Editing a minibinder against a DUF551 domain

The surface covered by the binder ran from a patch of largely nonpolar strand residues to a loop rich in proline and lysine near the target's C terminus. The target was a DUF551 domain-containing protein from a marine sediment metagenome, and the binder had 94 residues. All structures and outcomes here are computational predictions, and none comes from an assay.

Target sequence: MTGWINSKALKPKEKQWVLVSNGRQVFIAEYFKYVDKFYLKDVEFKATHWMPLPKPPKMKKINPLHP

Starting binder: SDYDLVPVDLDMVERPPDPDRPGERNFYIEATDKDGRTINILARADGDTLAIWMVSSKGHPAAAEGDVRNIDEDAIIRYVRKYLHVNRPALLNQ

Here is the predicted structure of the unmutated complex.
Amino acid sequence: MTGWINSKALKPKEKQWVLVSNGRQVFIAEYFKYVDKFYLKDVEFKATHWMPLPKPPKMKKINPLHP
Amino acid sequence: SDYDLVPVDLDMVERPPDPDRPGERNFYIEATDKDGRTINILARADGDTLAIWMVSSKGHPAAAEGDVRNIDEDAIIRYVRKYLHVNRPALLNQ
């Protein structure tokens, strides 16, 4: 089952970073509540659906200071 | 192989901060592989924690976080490159 939220039914919070989809593509976008738009950096993405970013698991044994 | 999709170019820009979360810094990264495919990555620095989220060229999301001291832009790029190199099978085939 998907956890995709219909963008017409429920909106993210202001400046929330989310996964977005139009049914063909998936990106990470920022939501701006004032204009009700999702942005890939500075380009609007017309999302039909979105979902919260997944909780990141902790990475073991990766530390940029100790390659 | 998915190793051939490891990015050769990373283009990073820091996004304007959210005033409601002043310690949180968000960096948008566009990674391009040798075939011209793009992977979108969000890196978030907050204190000594660096988290990343990405979506593969096939639309599969992945995420990770780690403790990183003295986070600056060079450290973020090194972390992302190392993560992509070490964990690419998990990123692209999960």
């Amino acid at each position: 089952m998907t956890g995709w939220i219909n963008s017409k039914a429920l909106k993210p919070k202001e400046k929330q970073w989310v996964l977005v989809s139009n049914g063909r593509q998936v990106f990470i976008a920022e939501y701006f509540k004032y204009v009700d738009k999702f942005y890939l950096k500075d380009v609007e993405f017309k999302a039909t659906h979105w979902m919260p970013l997944p909780k990141p698991p902790k990475m073991k044994k990766i530390n940029p200071l100790h390659p | 192989s998915d190793y051939d999709l490891v990015p050769v170019d990373l283009d990073m820009v820091e996004r304007p901060p959210d005033p409601d979360r002043p310690g949180e810094r968000n960096f948008y990264i566009e990674a391009t592989d040798k075939d011209g495919r793009t992977i979108n990555i969000l890196a978030r620095a907050d204190g000594d924690t660096l988290a990343i989220w990405m979506v593969s060229s096939k639309g599969h999301p992945a995420a990770a976080e780690g403790d990183v001291r003295n986070i600056d832009e060079d450290a973020i790029i090194r972390y992302v490159r190392k993560y992509l190199h070490v964990n690419r099978p998990a990123l692209l085939n999960q």

The binder's first three strands faced target Trp17, Ile28 and Lys41, while its fourth and fifth reached across to the loop from Leu53 to Met59. Each design was compared with the reference, the best design up to that point, beginning with the starting binder. All edits were in the binder.

Design 1 changed Asp18 to Gly and Gly66 to Val, and was strongly disfavored by the calculation. Asp18, in a loop, had rested against target Lys15, while Gly66, in the fifth strand, had only grazed target Lys58. No reliable binding pose emerged, so the loss could not be traced to either edit.

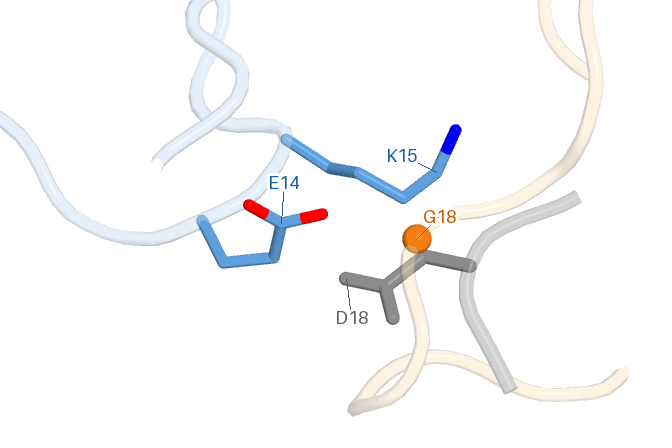
Asp18 to Gly, overlaid on the reference pose near target Glu14 and Lys15, with the old side chain gray, the new orange and target residues blue. Here and below, any dashes link polar atoms that lie close in one sampled model; the description keeps to bonds found in a majority of the models.

Design 2, Arg15 to Lys with Asn87 to Ala, ranked far lower. The loop arginine had lain against target Trp17 and Lys41 and hydrogen-bonded to the latter's backbone, whereas Asn87, in the helix, hardly reached target Met59. Lysine keeps the charge but lacks arginine's flat guanidinium group, which may have mattered, although the pose was too uncertain to tell.

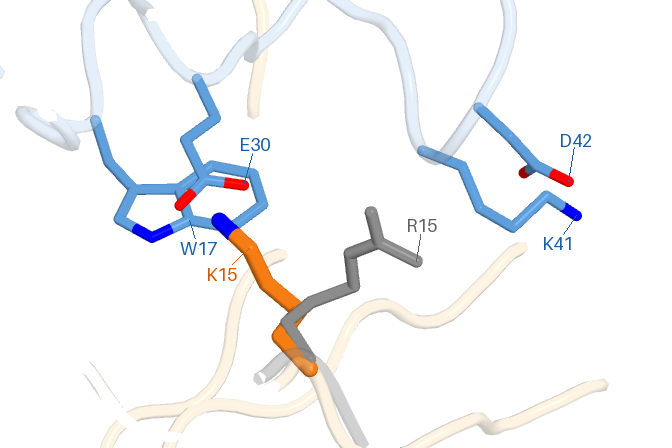
Arg15 to Lys, overlaid on the reference pose with target Trp17, Glu30, Lys41 and Asp42.

Design 3 combined Asp9 to Thr, Pro61 to Leu and Tyr83 to Gln, for a predicted gain. In the fifth strand, Leu61 kept proline's contact with target Leu19 and also reached target Pro54. Nearby, binder Val55 gained target Leu19, and binder Ser57 paired its backbone with target Val26. Position 9 stayed off the interface, and position 83 lost target Met59. Leucine's longer nonpolar reach was a plausible cause, though it was not tested alone. This design became the reference.

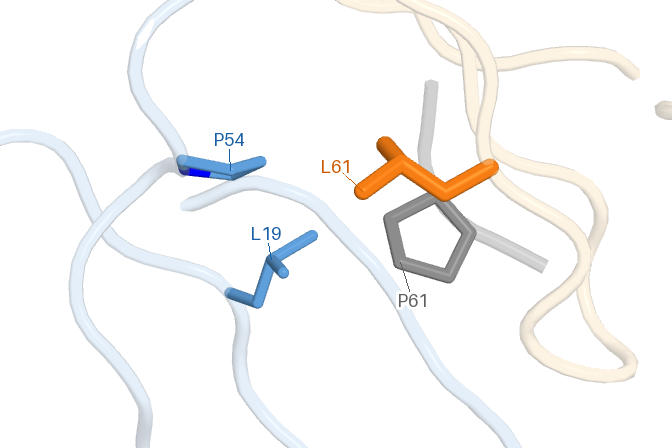
Pro61 to Leu beside target Leu19 and Pro54.

Design 4 replaced Leu42 with Asn and Glu65 with Phe, giving a large predicted loss. Leu42, in the third strand, had packed against target Trp17 and Ile28, and Glu65, in the fifth, against target Pro56. A polar amide would be a poor match for the first of these sites, but without a dependable pose neither edit could be singled out.

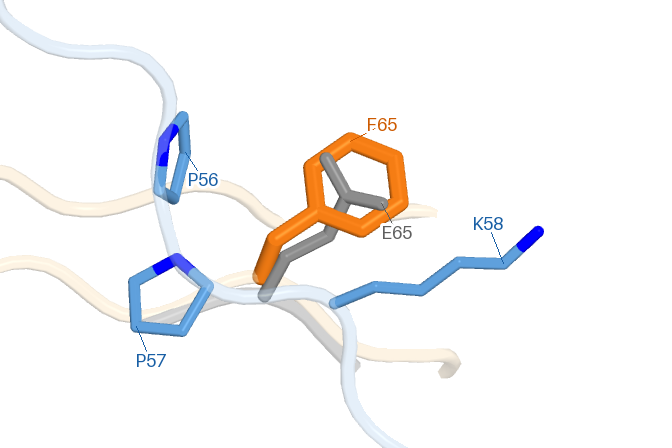
Glu65 to Phe near target Pro56, Pro57 and Lys58.

In design 5, Tyr28 to Glu and Trp53 to Met were heavily disfavored. Tyr28, in the second strand, had covered target Trp17, Leu40 and Lys41. Trp53, in the fourth, had covered target Leu53, Pro54 and Pro56 and hydrogen-bonded to the Pro54 backbone. The complex could no longer be placed with confidence, perhaps because two broad aromatic surfaces had gone at once.

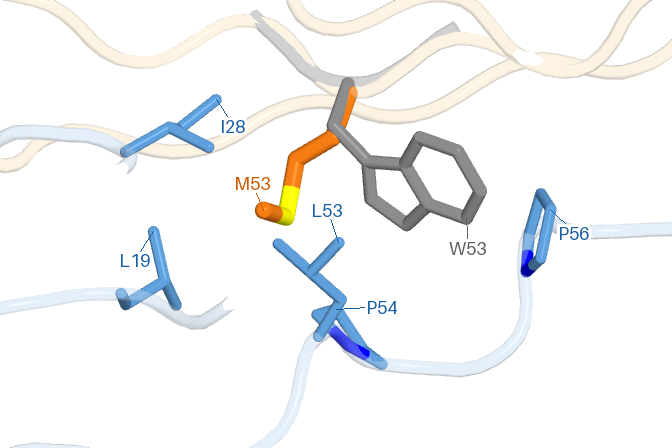
Trp53 to Met, overlaid on the reference pose with target Leu53, Pro54 and Pro56.

Design 6, with Asp18 to Glu and His85 to Phe, ranked higher. The longer Glu18 left target Lys15 for Gln16 and Trp17, hydrogen-bonding to the Trp17 backbone. Binder Arg15 traded target Lys41 and Asp42 for a salt bridge with Glu30, and binder Asp20 paired with target Lys13. Neither residue at helix position 85 made steady contact. The loop's new fit may have helped, though an indirect effect of Phe85 was also possible. Both edits entered the reference.

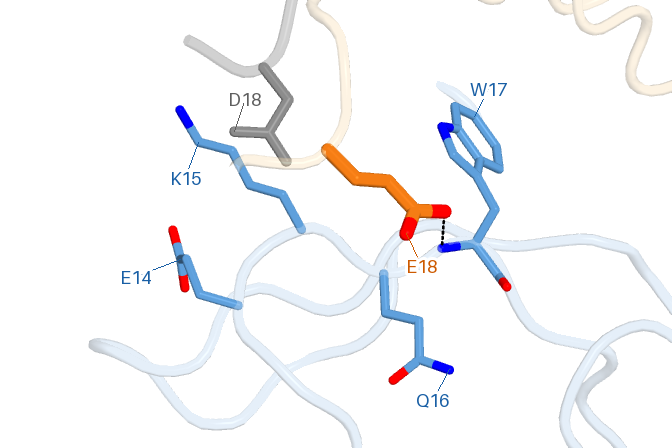
Asp18 to Glu alongside target Lys15, Gln16 and Trp17.

Design 7 changed Glu18 to Gly and Gly66 to Val, and was favored by the calculation. Gly18 gave up the glutamate's contacts, and binder Asp20 lost its salt bridge. However, Val66, whose branched side chain suits a strand, packed against target Met59 and Lys61, and binder Tyr3 reached target Ile62. The same two residues had fared badly in design 1, so their value evidently depended on the edits retained since. This design became the reference.

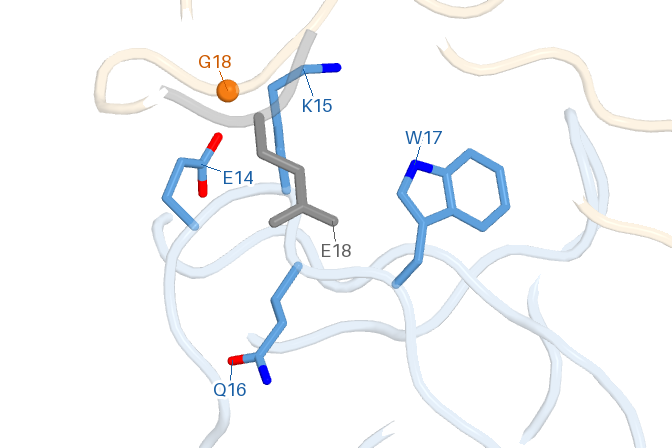
Glu18 to Gly beside target residues Glu14 through Trp17.

Design 8 introduced Gly59 to Pro and Leu61 to Phe, and ranked much lower. Both sat in the fifth strand, where Gly59 had skimmed target Val26 and Leu61 had lain against target Leu19 and Pro54. Proline could have distorted the strand, or the ring could have crowded the site. No trustworthy pose was available to decide.

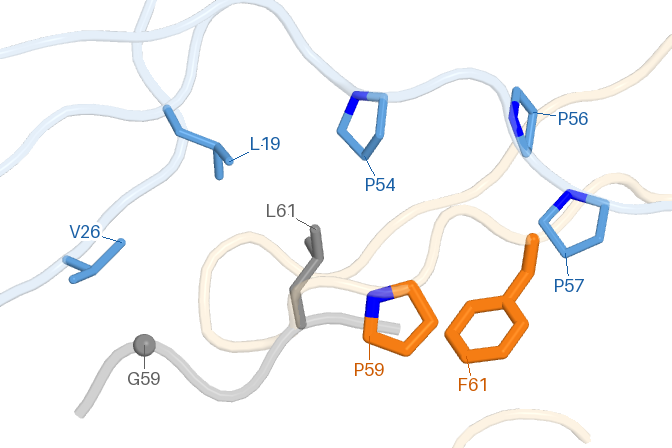
Leu61 to Phe and Gly59 to Pro, overlaid on the reference pose near target Leu19, Val26 and Pro54.

For design 9, Ile52 to Ser with Glu65 to Tyr, the predicted loss was large. Tyr65 still touched target Pro56 but lost glutamate's salt bridge to target Lys58 and the backbone pairing with Pro57 and Met59. Ile52, in the fourth strand, had only brushed target Met59, and serine had no steady contact. Both designs with an aromatic residue at position 65 thus fared poorly, though each carried another edit.

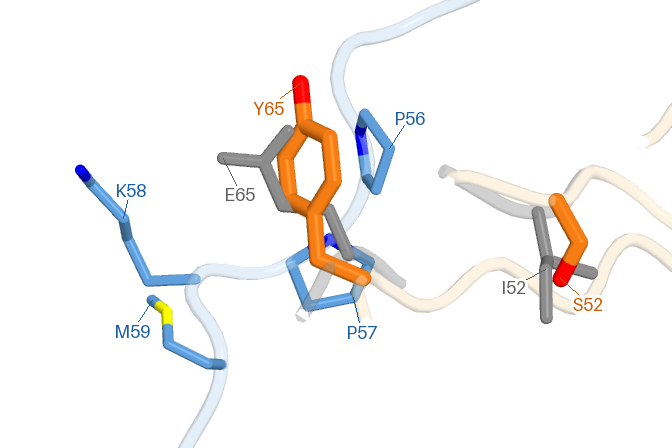
Glu65 to Tyr and Ile52 to Ser near target residues Pro56 through Met59.

Design 10 carried Arg15 to Trp, Asn26 to Ser and Arg44 to Glu, and was strongly disfavored. Trp15 stayed against target Trp17 and reached Lys41, but offered target Glu30 only a hydrogen bond in place of a salt bridge. The shorter Ser26, in the second strand, nearly lost target Trp17, and position 44 remained marginal. Weaker charge pairing and thinner packing may both have contributed.

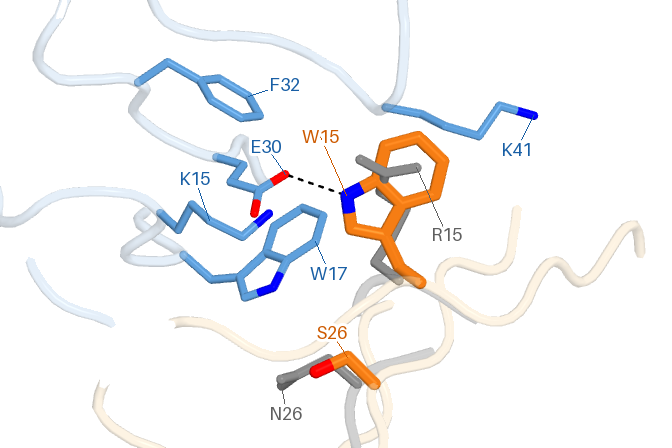
Arg15 to Trp and Asn26 to Ser around target Trp17, Glu30 and Lys41.

Design 11, Ile41 to Lys with Val55 to Ala, ranked far below the reference. Val55, in the fourth strand, had nestled among target Leu19, Val26, Phe27 and Ile28, while Ile41, in the third, had scarcely met target Ile28. Alanine would probably underfill this nonpolar patch, but the pose was uncertain and the lysine might also have disturbed the fold.

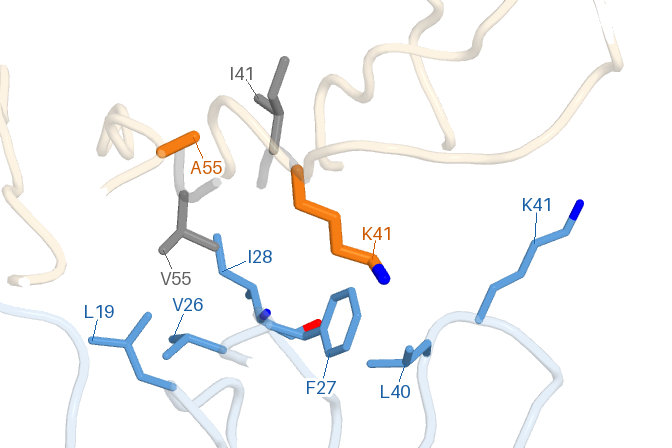
Val55 to Ala and Ile41 to Lys, overlaid on the reference pose near target Leu19, Val26, Phe27 and Ile28.

Design 12 changed Lys58 to Glu and Arg78 to Lys, leaving the ranking about level. Loop position 58 only grazed target Val26 with either charge, and helix position 78 lost a faint contact with target Ile62. Both appeared peripheral, and the reference was kept.

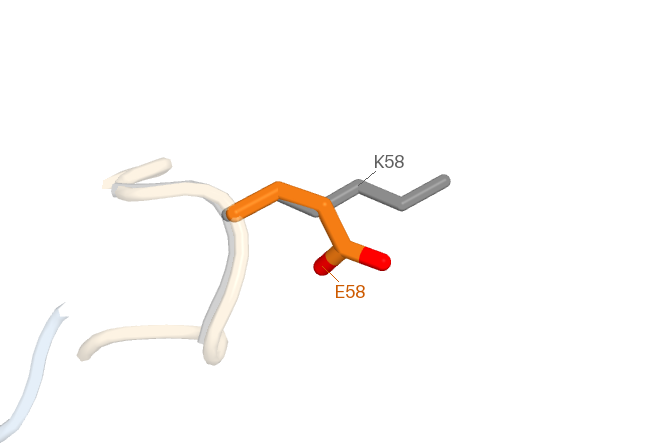
Binder Lys58 to Glu, with no target residue close enough to be drawn.

Design 13 made the edits Val55 to Phe, Ala63 to Ile and Ala64 to Ile, with a steep predicted loss. Phe55 kept target Val26 and Ile28 but lost Leu19 and Phe27. In the fifth strand, Ile63 added target Pro54 and Pro57, while Ile64 lost target Met59. Binder Ser57 no longer paired with target Val26, suggesting that the added bulk had displaced the backbone.

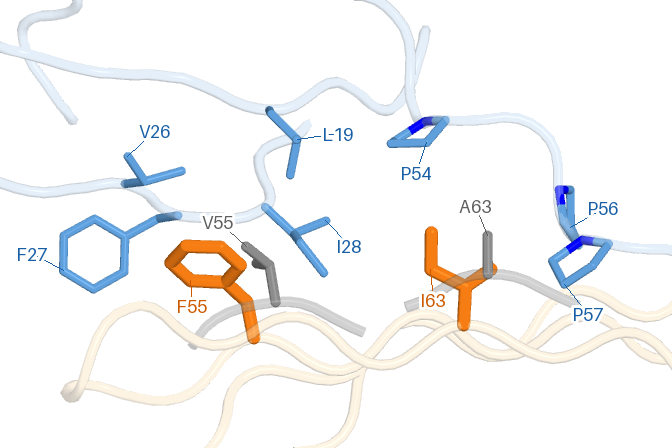
Val55 to Phe and Ala63 to Ile near target Val26, Ile28, Pro54 and Pro56.

Design 14, Val55 to Arg and Ala63 to Val, was also heavily disfavored. Arg55 hydrogen-bonded to the backbone of target Val26 but lost Leu19, and Val63 added target Pro57. Again binder Ser57 lost its backbone pairing. Smaller, larger and charged replacements for Val55 had all accompanied large losses, hinting at a close nonpolar fit, although none was tried alone.

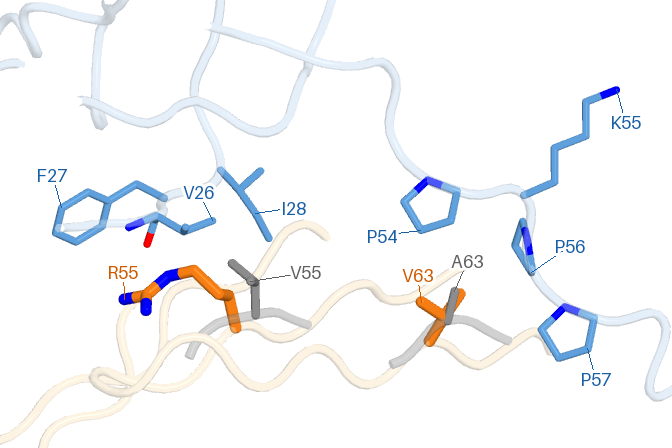
Val55 to Arg and Ala63 to Val near target Val26, Phe27, Ile28 and Pro56.

In design 15, Ile41 to Met and Gln83 to Met brought no clear predicted change. Met41 was as marginal to target Ile28 as isoleucine had been. Gln83 touched target Met59 in this reference, and methionine did the same, so a more nonpolar side chain offered no evident advantage. Neither edit was retained.

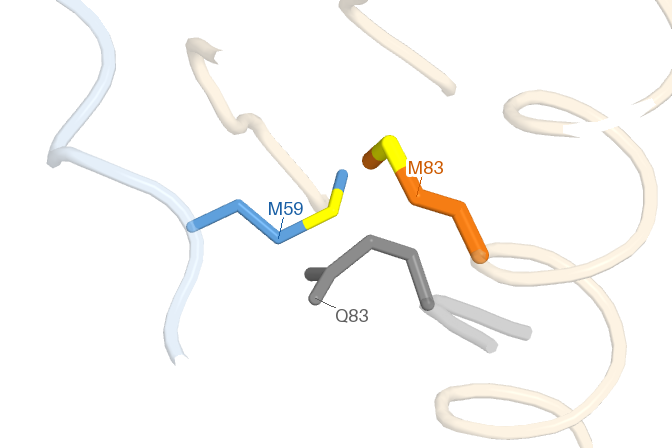
Gln83 to Met beside target Met59.

Design 16 combined Leu61 to Ile, Val66 to Gly and Glu73 to Arg, and ranked lower. Ile61, branching closer to the backbone, kept target Leu19 but missed Pro54. Gly66 gave up target Met59 and Lys61, and helix position 73 stayed clear of the target. Packing gained in designs 3 and 7 was thus undone, a likely explanation for the decline.

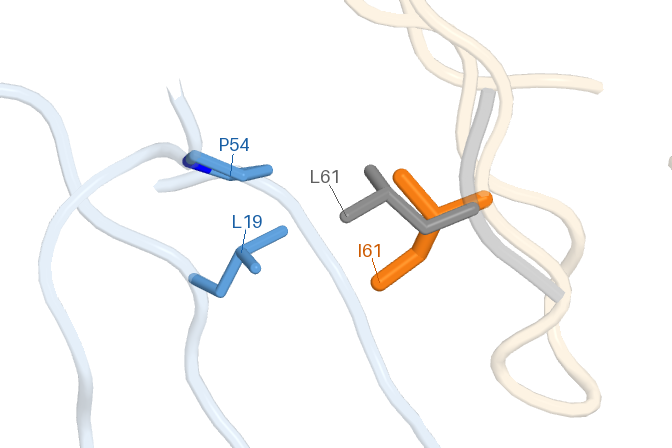
Leu61 to Ile beside target Leu19 and Pro54.

Design 17 changed Asn40 to Met and Trp53 to Leu, for a large predicted loss. Position 40, in the third strand, touched target Phe27 either way. The new leucine kept target Leu53 and Pro54 and gained Ile28, but lost Pro56 and the hydrogen bond to the Pro54 backbone. Like methionine in design 5, it lacked the indole's breadth and NH donor, which may explain both results.

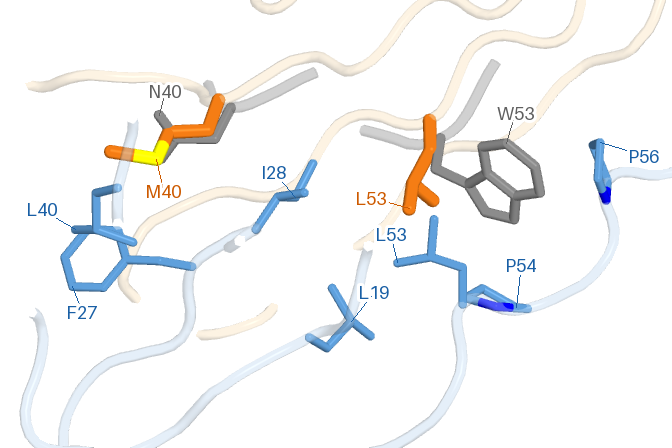
Trp53 to Leu and Asn40 to Met near target Phe27, Ile28, Pro54 and Pro56.

Design 7 was the best overall, ranking far above the starting binder with a confidently predicted interface. It carried Asp9 to Thr, Asp18 to Gly, Pro61 to Leu, Gly66 to Val, Tyr83 to Gln and His85 to Phe.

Final binder: SDYDLVPVTLDMVERPPGPDRPGERNFYIEATDKDGRTINILARADGDTLAIWMVSSKGHLAAAEVDVRNIDEDAIIRYVRKQLFVNRPALLNQ

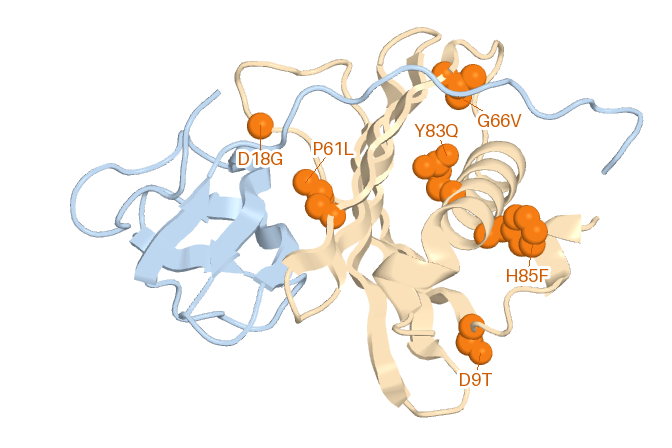
The final complex, with the target pale blue, the binder pale orange and side chains that differ from the start as orange spheres.

Because edits always came in groups, the preferences at single positions remained inferences. The predictions favored a compact nonpolar core, with binder Val55 on target Leu19, Val26, Phe27 and Ile28, Leu61 spanning target Leu19 and Pro54, and Trp53 against the target's prolines. Around target Trp17 they favored aromatic Tyr28, aliphatic Leu42 and Arg15, which also paired with target Glu30. Along the target's C-terminal loop, they favored small alanines at binder positions 63 and 64, acidic Glu65 facing target Lys58, and, given the other retained edits, Val66 against target Met59. They disfavored designs that shrank Trp53, resized or charged Val55, made Leu42 polar, or crowded the fifth strand with proline or bulky side chains.